Engineer: How does a nanobody grip a helical surface where greasy side chains lie among charged ones, with water competing for every polar group? The target is a phage tail assembly protein from Pseudomonadota.

The target sequence: MNQTHSQQIIAGHITVQLRQATTFNGVLRDSLTLRAPLVRDIRNAQRLTSDETEREMQLFASLAEVSVAELEGMAWRDYRRLQEAYFRLAADDDTGAGPTAPIAATAG

The starting nanobody, our first reference: QVQLQESGGGLVQAGGSLRLSCAASGSISIGSKWTWYRQAPGKQREWVATMLNGIIRFYASSVEGRFTLSRDNAKNTVYLQMNSLKPEDTAVYYCNLYDRGRNYWGQGTQVTVSS

The two are predicted to dock like this:
Amino acid sequence: MNQTHSQQIIAGHITVQLRQATTFNGVLRDSLTLRAPLVRDIRNAQRLTSDETEREMQLFASLAEVSVAELEGMAWRDYRRLQEAYFRLAADDDTGAGPTAPIAATAG
Amino acid sequence: QVQLQESGGGLVQAGGSLRLSCAASGSISIGSKWTWYRQAPGKQREWVATMLNGIIRFYASSVEGRFTLSRDNAKNTVYLQMNSLKPEDTAVYYCNLYDRGRNYWGQGTQVTVSS
Repeated sequence: MNQTHSQQIIAGHITVQLRQATTFNGVLRDSLTLRAPLVRDIRNAQRLTSDETEREMQLFASLAEVSVAELEGMAWRDYRRLQEAYFRLAADDDTGAGPTAPIAATAG
Repeated sequence: QVQLQESGGGLVQAGGSLRLSCAASGSISIGSKWTWYRQAPGKQREWVATMLNGIIRFYASSVEGRFTLSRDNAKNTVYLQMNSLKPEDTAVYYCNLYDRGRNYWGQGTQVTVSS
């Protein structure tokens, strides 16, 4: 992706603009910032024995420094934006197969 | 080096459920990306779902809410639970693993949903 104007990585972080403001750490926010995951963050989340949704929320909670309960209060469309931001922070430079993109001939 | 084997396909009536499995032989890294694709006769291959880093899951809009990715933490196996199946879900389902710069593909498993 050569567009830089919507979900740009800045200093290893991505800030997600929320369409519906949500309370985090006692403050109503219209954005949420994720840091890039360390190997330890991924490893810790993969070792959880809970279901996959809980693992995902625990990882995001750690990267954004918020609680899982607060993430559960997000609008679904904003949560989807959080998932897309994680993809951009953490995905390898494999060609073109974004989670929301149509299948391309080069999707591995 | 890595070989993938899909299983769990079959014939099911509309509204039914199937669970597909994709098992990898060999070593895979913590950062791997697992993807399910499907291809119906005469159509282009369609992205279905992706699991990034064994945690984060993404779904095509046509299957969201009906299909669920999961992983056995102790195994090199990813599952696709397919509920509320429709005739439009009929296809050969392929598992893809992208790991350490390489793509691995299974042979596919047939899913047929009868009305």

Analyst: Every structure and outcome here is a model's prediction, not a measurement. Numbering is sequential along each chain, with no antibody scheme. Each step mutates the binder and is compared with the reference, the best design so far.

Engineer: If you tried Arg57→Tyr in CDR2, what would you anticipate for binding?

Analyst: A predicted decline. Arg57 hydrogen-bonds to target Thr53 and the backbone of Glu52, while its own backbone bonds to target Glu56. Tyrosine yields no reliable pose, perhaps because a rigid, neutral ring suits this acidic patch poorly.

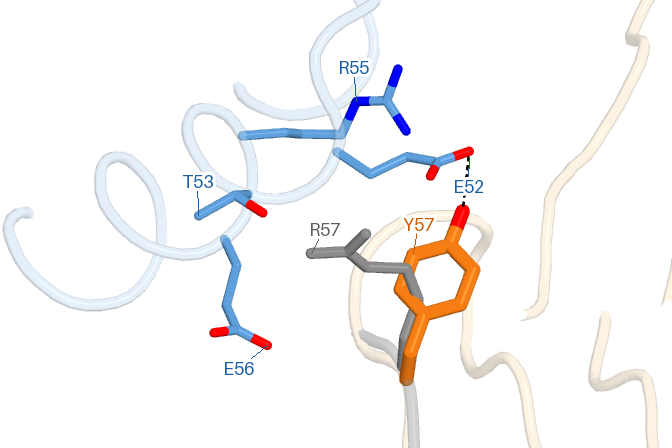
Arg57→Tyr near target Glu52, Thr53 and Glu56, with the old side chain gray, the new orange and target residues blue. These views use one predicted model apiece and draw its polar contacts as dashes; some don't hold up in repeat predictions, and the text doesn't count them.

Engineer: Say we engineered Arg57→Asp instead. Gain, loss, or no real change?

Analyst: A predicted loss, with the placement again uncertain. Aspartate is short and brings negative charge toward target Glu52 and Glu56, which plausibly repel it.

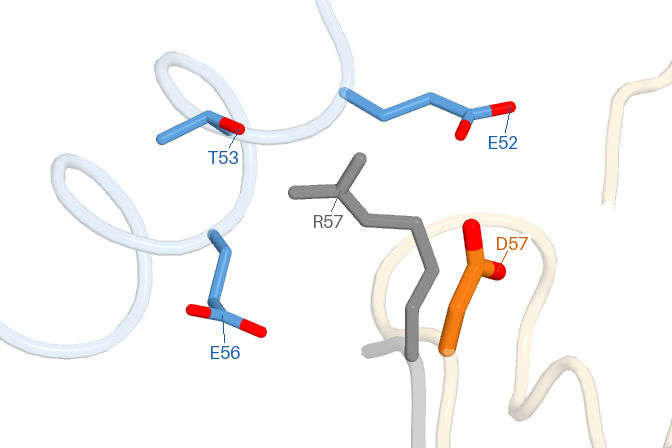
Arg57→Asp near target Glu52, Thr53 and Glu56.

Engineer: Does Leu52→Met make the association less stable?

Analyst: Yes, in the prediction. This CDR2 leucine nestles against target Tyr86, Phe87, Ala90 and Ala91. Methionine is also hydrophobic but gives no dependable pose, so shape may matter here.

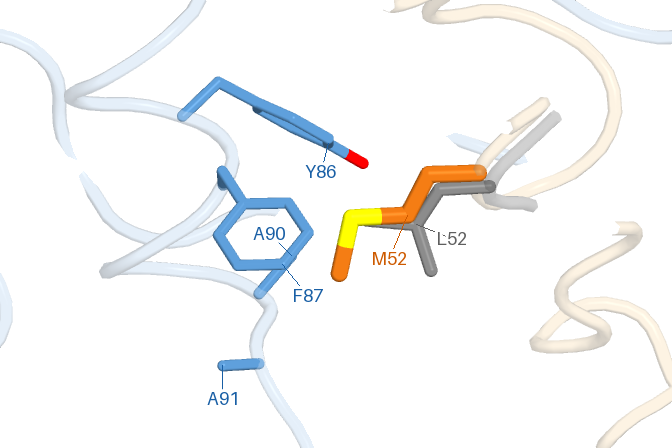
Leu52→Met beside target Tyr86, Phe87, Ala90 and Ala91.

Engineer: Might the CDR2 variant Ile55→Leu/Tyr59→Ile bind more poorly?

Analyst: Yes, poorer binding is expected. Ile55 lies against target Ile42, Ala45, Gln46, Arg55, Glu56 and Leu59, whereas binder Tyr59 has no steady partner. The variant's position is unresolved, and either mutation could be responsible.

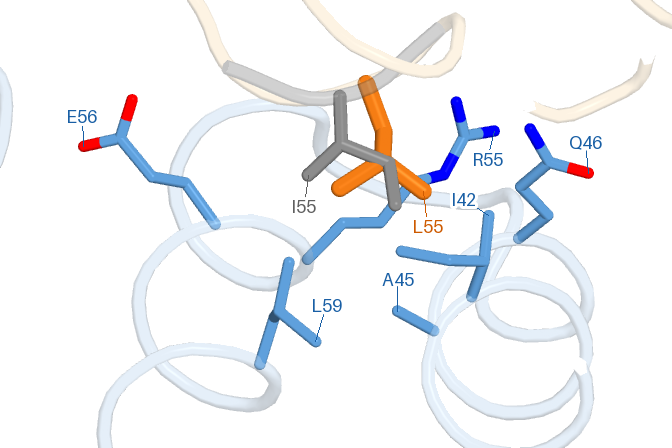
Ile55→Leu among target Ile42, Ala45, Gln46 and Leu59.

Engineer: What would you anticipate from Met51→Tyr/Ile55→Arg, also in CDR2?

Analyst: A predicted decline, without a trustworthy pose. Met51 makes no lasting target contact. Replacing Ile55 puts a positive charge in a partly greasy site beside target Arg55, a plausible cost, though the tyrosine may contribute.

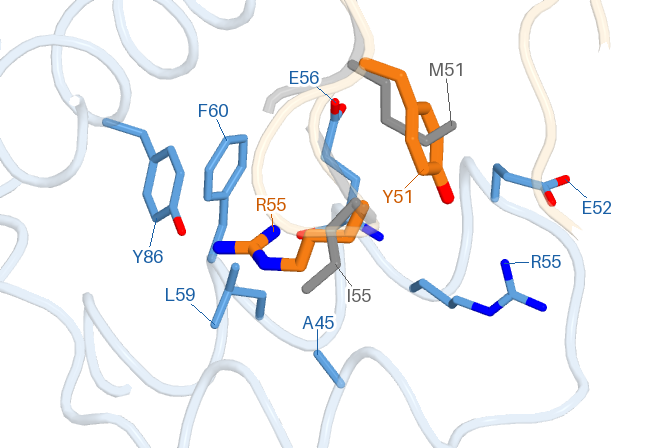
Met51→Tyr/Ile55→Arg laid onto the earlier pose, near target Arg55, Glu56 and Leu59.

Engineer: Say we put Phe58→Trp into CDR2. Gain, loss, or neither?

Analyst: No real change is predicted, so the reference stays. The larger ring keeps target Phe87 and trades Gln83 for Glu84, while binder Ile30 loses its backbone hydrogen bond to target Gln46. There seems to be room for bulk, but no reward.

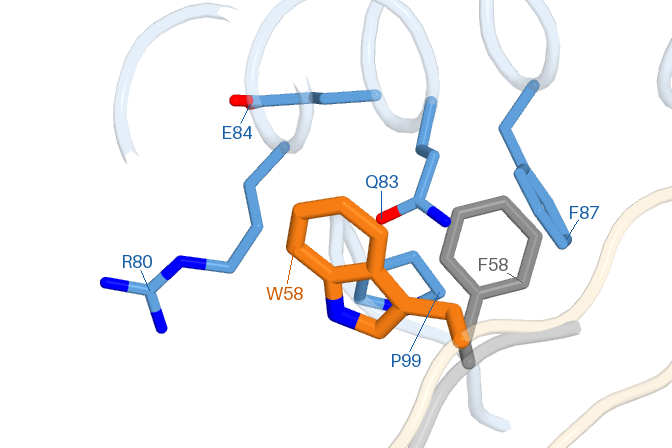
Phe58→Trp near target Gln83, Glu84 and Phe87.

Engineer: Does Ile28→Val/Thr50→Ala destabilize the association?

Analyst: No, it is predicted to become more stable, and this is the new reference. Position 28 in CDR1 has no steady contact either way. In CDR2, Ala50 meets target Phe87, which Thr50 did not. The pose shifts, bringing binder Lys33 and Ile56 onto that ring too, though Lys33 loses its salt bridge to target Asp94. A smaller side chain may let the ring approach, but neither mutation is isolated.

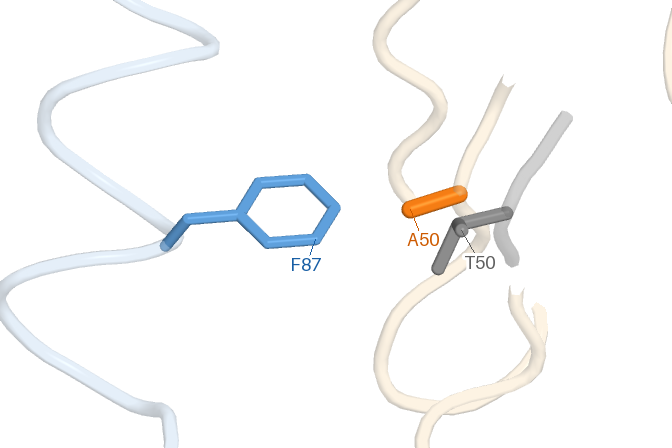
Thr50→Ala beside target Phe87.

Engineer: Might Leu52→Ile/Ile56→Trp bind more poorly?

Analyst: Yes, far poorer binding is expected. Ile56 in CDR2 sits among target Glu56, Leu59, Phe60, Tyr86 and Phe87. Tryptophan could overfill that pocket, and isoleucine changes the branching at binder position 52. With no settled pose, the causes stay entangled.

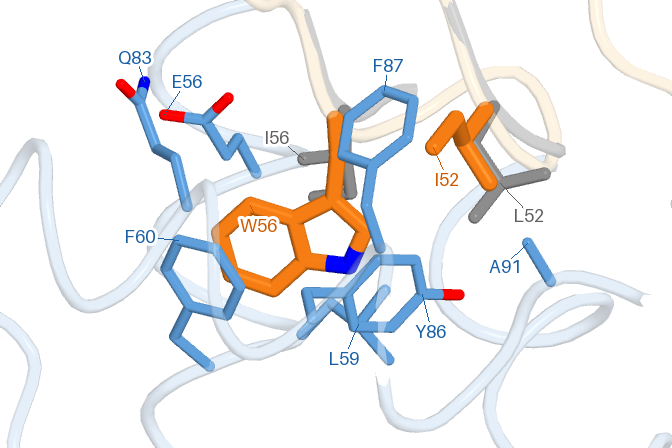
Leu52→Ile/Ile56→Trp laid onto the earlier pose, near target Leu59, Phe60, Tyr86 and Phe87.

Engineer: And if you tried Leu52→Phe/Asn53→Ile?

Analyst: A steep predicted decline, with no convincing pose. Asn53 in CDR2 touches target Ile42 and hydrogen-bonds to Tyr86, with a backbone bond to Gln46. Isoleucine's side chain cannot hydrogen-bond, and phenylalanine may crowd the leucine's site. Either could hurt.

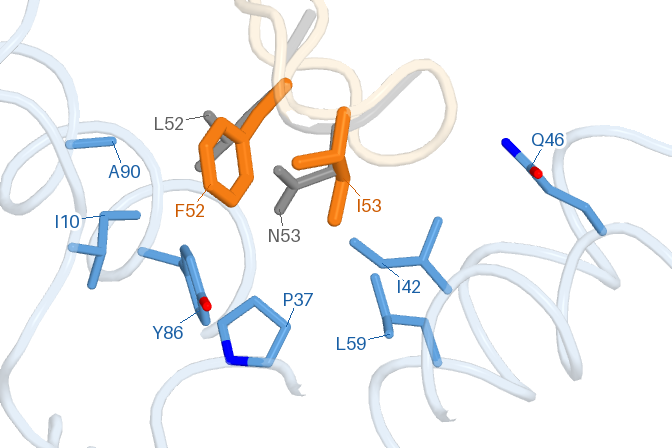
Leu52→Phe/Asn53→Ile near target Ile42, Gln46, Tyr86 and Ala90.

Engineer: Say we engineered Thr35→Val in CDR1. Gain or loss, if either?

Analyst: A large predicted gain, and it becomes the reference. Neither residue holds the target steadily, but binder Trp47 and Ala50 gain target Pro99, and binder Tyr98 gains target Asp93. Swapping a hydroxyl for a methyl may make this surface more hospitable to the target's loop, although the contacts don't fully explain the effect.

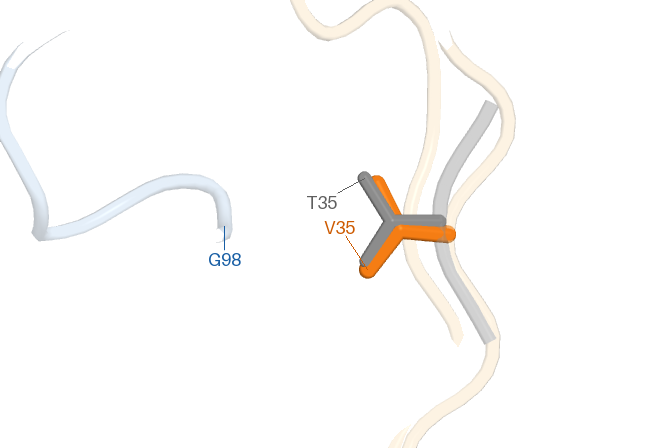
Thr35→Val near target Gly98.

Engineer: Does Phe58→Met make the association less stable?

Analyst: No, predicted stability is about the same, and the phenylalanine stays. Methionine keeps target Glu84, Phe87 and Pro99, exchanging Arg80 for Gln83. An aromatic ring appears optional here.

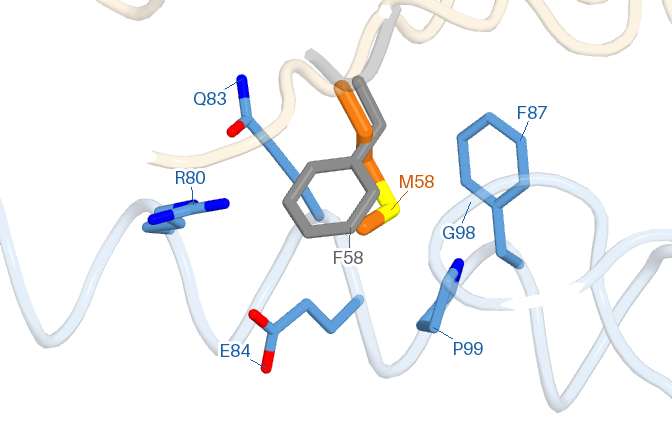
Phe58→Met near target Gln83, Glu84, Phe87 and Pro99.

Engineer: Might Asn53→His bind more poorly?

Analyst: No, it should bind better by prediction, and it joins the reference. Histidine preserves the bonds to target Tyr86 and Gln46, still touches Ile42, and adds Ala90, although binder Ile55 lets go of target Ile42. The ring seems to add packing while remaining polar.

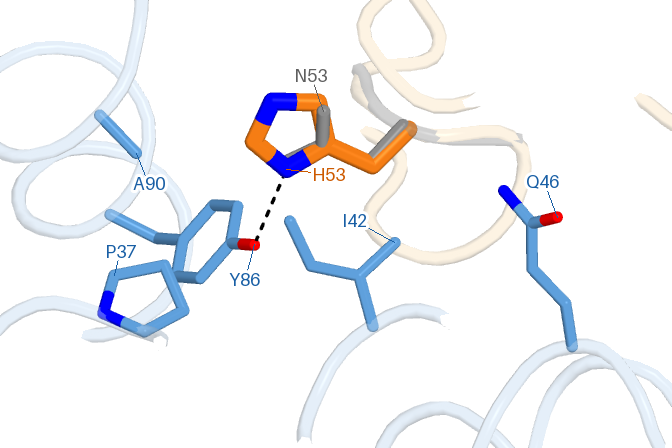
Asn53→His among target Ile42, Gln46, Tyr86 and Ala90.

Engineer: What would you anticipate from Val35→His?

Analyst: A large predicted decline. Valine only grazes target Ala97 and Gly98, and histidine merely brushes Phe87, Asp94 and Ala97. Yet the pose shifts: binder Leu52 loses target Ala91, and binder His53 loses target Ala90. Alongside threonine's showing, this suggests a preference for something small and nonpolar.

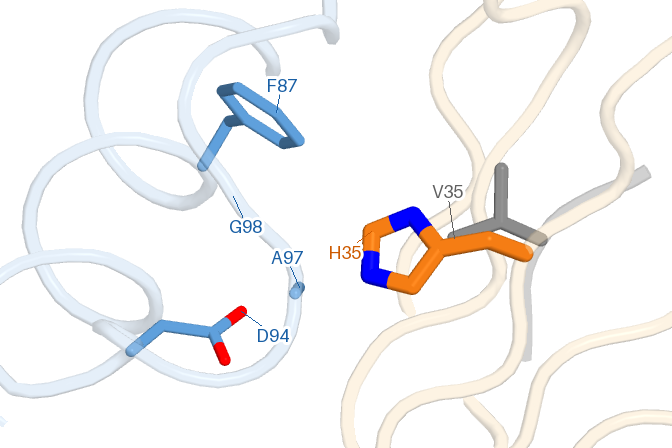
Val35→His near target Phe87, Asp94, Ala97 and Gly98.

Engineer: Say we introduced Arg57→Thr. Gain, loss, or no change?

Analyst: A predicted loss. The backbone bond to target Glu56 survives, but the contact with Glu52 and the bonds to Thr53 and Gln83 disappear. As with tyrosine and aspartate, arginine's reach and charge are probably missed.

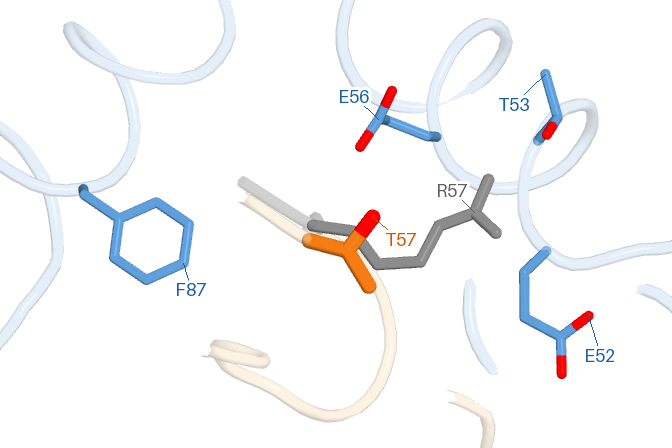
Arg57→Thr near target Glu52, Thr53 and Glu56.

Engineer: Does Lys33→Asn/Ile56→Tyr destabilize the association?

Analyst: Yes, greatly, in the prediction. Lys33 in CDR1 now rests on target Phe87, forms a salt bridge with Asp93 and bonds to the backbone of Ala97. Asparagine lacks that charge, and tyrosine may crowd the pocket around binder Ile56. No firm pose emerges, and blame cannot be divided.

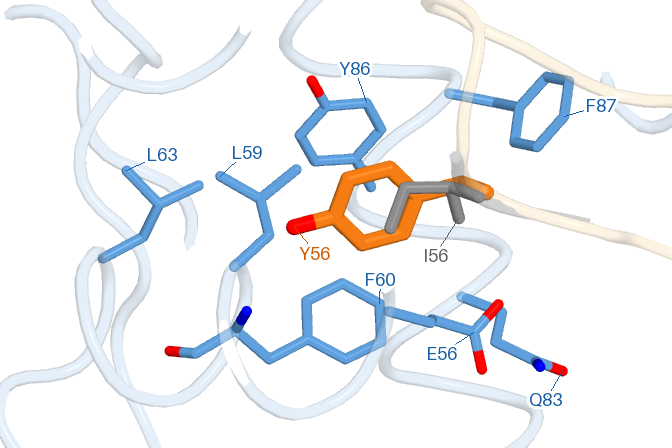
Ile56→Tyr laid onto the earlier pose, near target Leu59, Phe60, Tyr86 and Phe87.

Engineer: Might Leu52→Phe/Phe58→Tyr bind more poorly?

Analyst: Yes, much poorer binding is expected. Phe52 keeps target Tyr86 and Phe87 and reaches Pro99, but abandons Ala90 and Ala91. Tyr58 loses target Arg80 and Phe87, and binder Lys33 loses its salt bridge. Since position 58 tolerates other residues, I suspect Phe52, though the new hydroxyl could also matter.

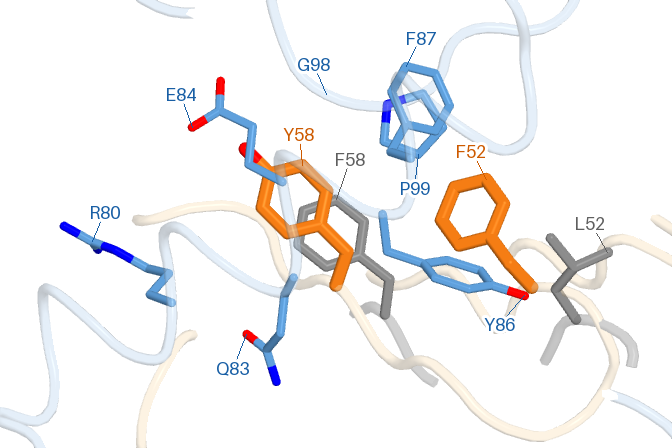
Leu52→Phe/Phe58→Tyr near target Glu84, Tyr86, Phe87 and Pro99.

Engineer: If you tried Ala50→Met, what would you anticipate?

Analyst: Essentially no predicted change, so alanine stays. Methionine keeps target Phe87 but loses Pro99. The pose shifts, binder Ile30 gains target Val39, and binder Lys33 switches from target Asp93 to Asp94. The trades seem to cancel, so smallness alone is probably not what matters here.

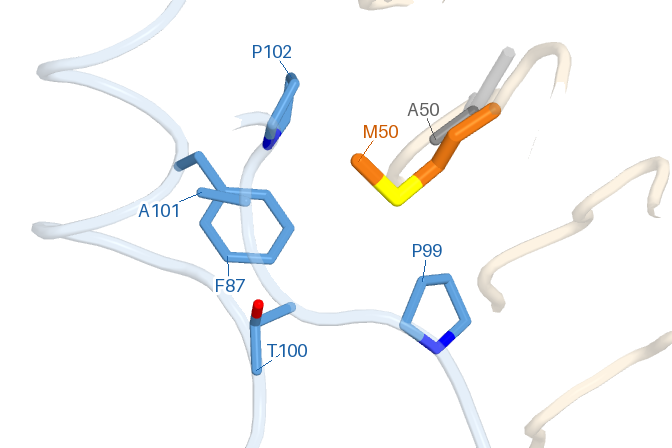
Ala50→Met near target Phe87 and Pro99.

Engineer: Which design comes out best overall?

Analyst: The one carrying Ile28→Val/Thr35→Val/Thr50→Ala/Asn53→His. It is predicted to bind far better than the start, with a confidently modelled interface.

Its sequence: QVQLQESGGGLVQAGGSLRLSCAASGSVSIGSKWVWYRQAPGKQREWVAAMLHGIIRFYASSVEGRFTLSRDNAKNTVYLQMNSLKPEDTAVYYCNLYDRGRNYWGQGTQVTVSS

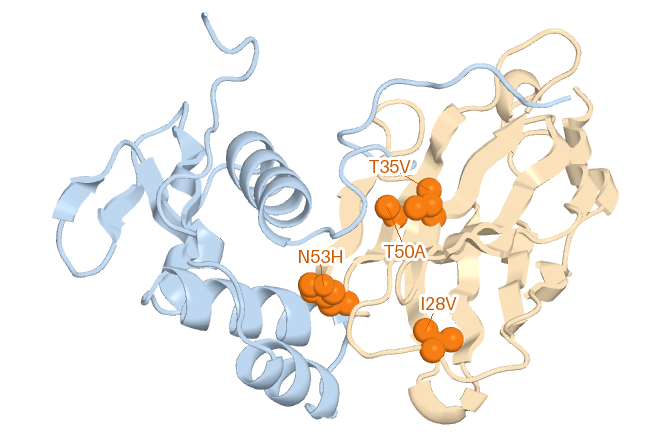
The whole final complex, target pale blue and binder pale orange, with side chains that differ from the start as orange spheres.

Engineer: So what does this target want from a binder?

Analyst: The predictions favor a CDR2 whose aliphatic Leu52, Ile55 and Ile56 cover the helical patch around target Leu59, Tyr86 and Phe87, though the two isoleucines are only varied alongside other mutations. They favor a polar ring, His53, bonding to target Tyr86, and a long cation, Arg57, facing target Glu52 and Thr53. Binder Lys33 and Glu64 supply salt bridges to target Asp93 and Arg80, but their individual worth is unknown.

Near the target's loop, binder position 35 does best small and nonpolar, while positions 50 and 58 accept hydrophobic residues of different sizes. The predictions argue against reshaping Leu52, replacing Arg57 with a neutral or acidic residue, putting histidine at 35 and, more tentatively, forcing large aromatics into binder position 56.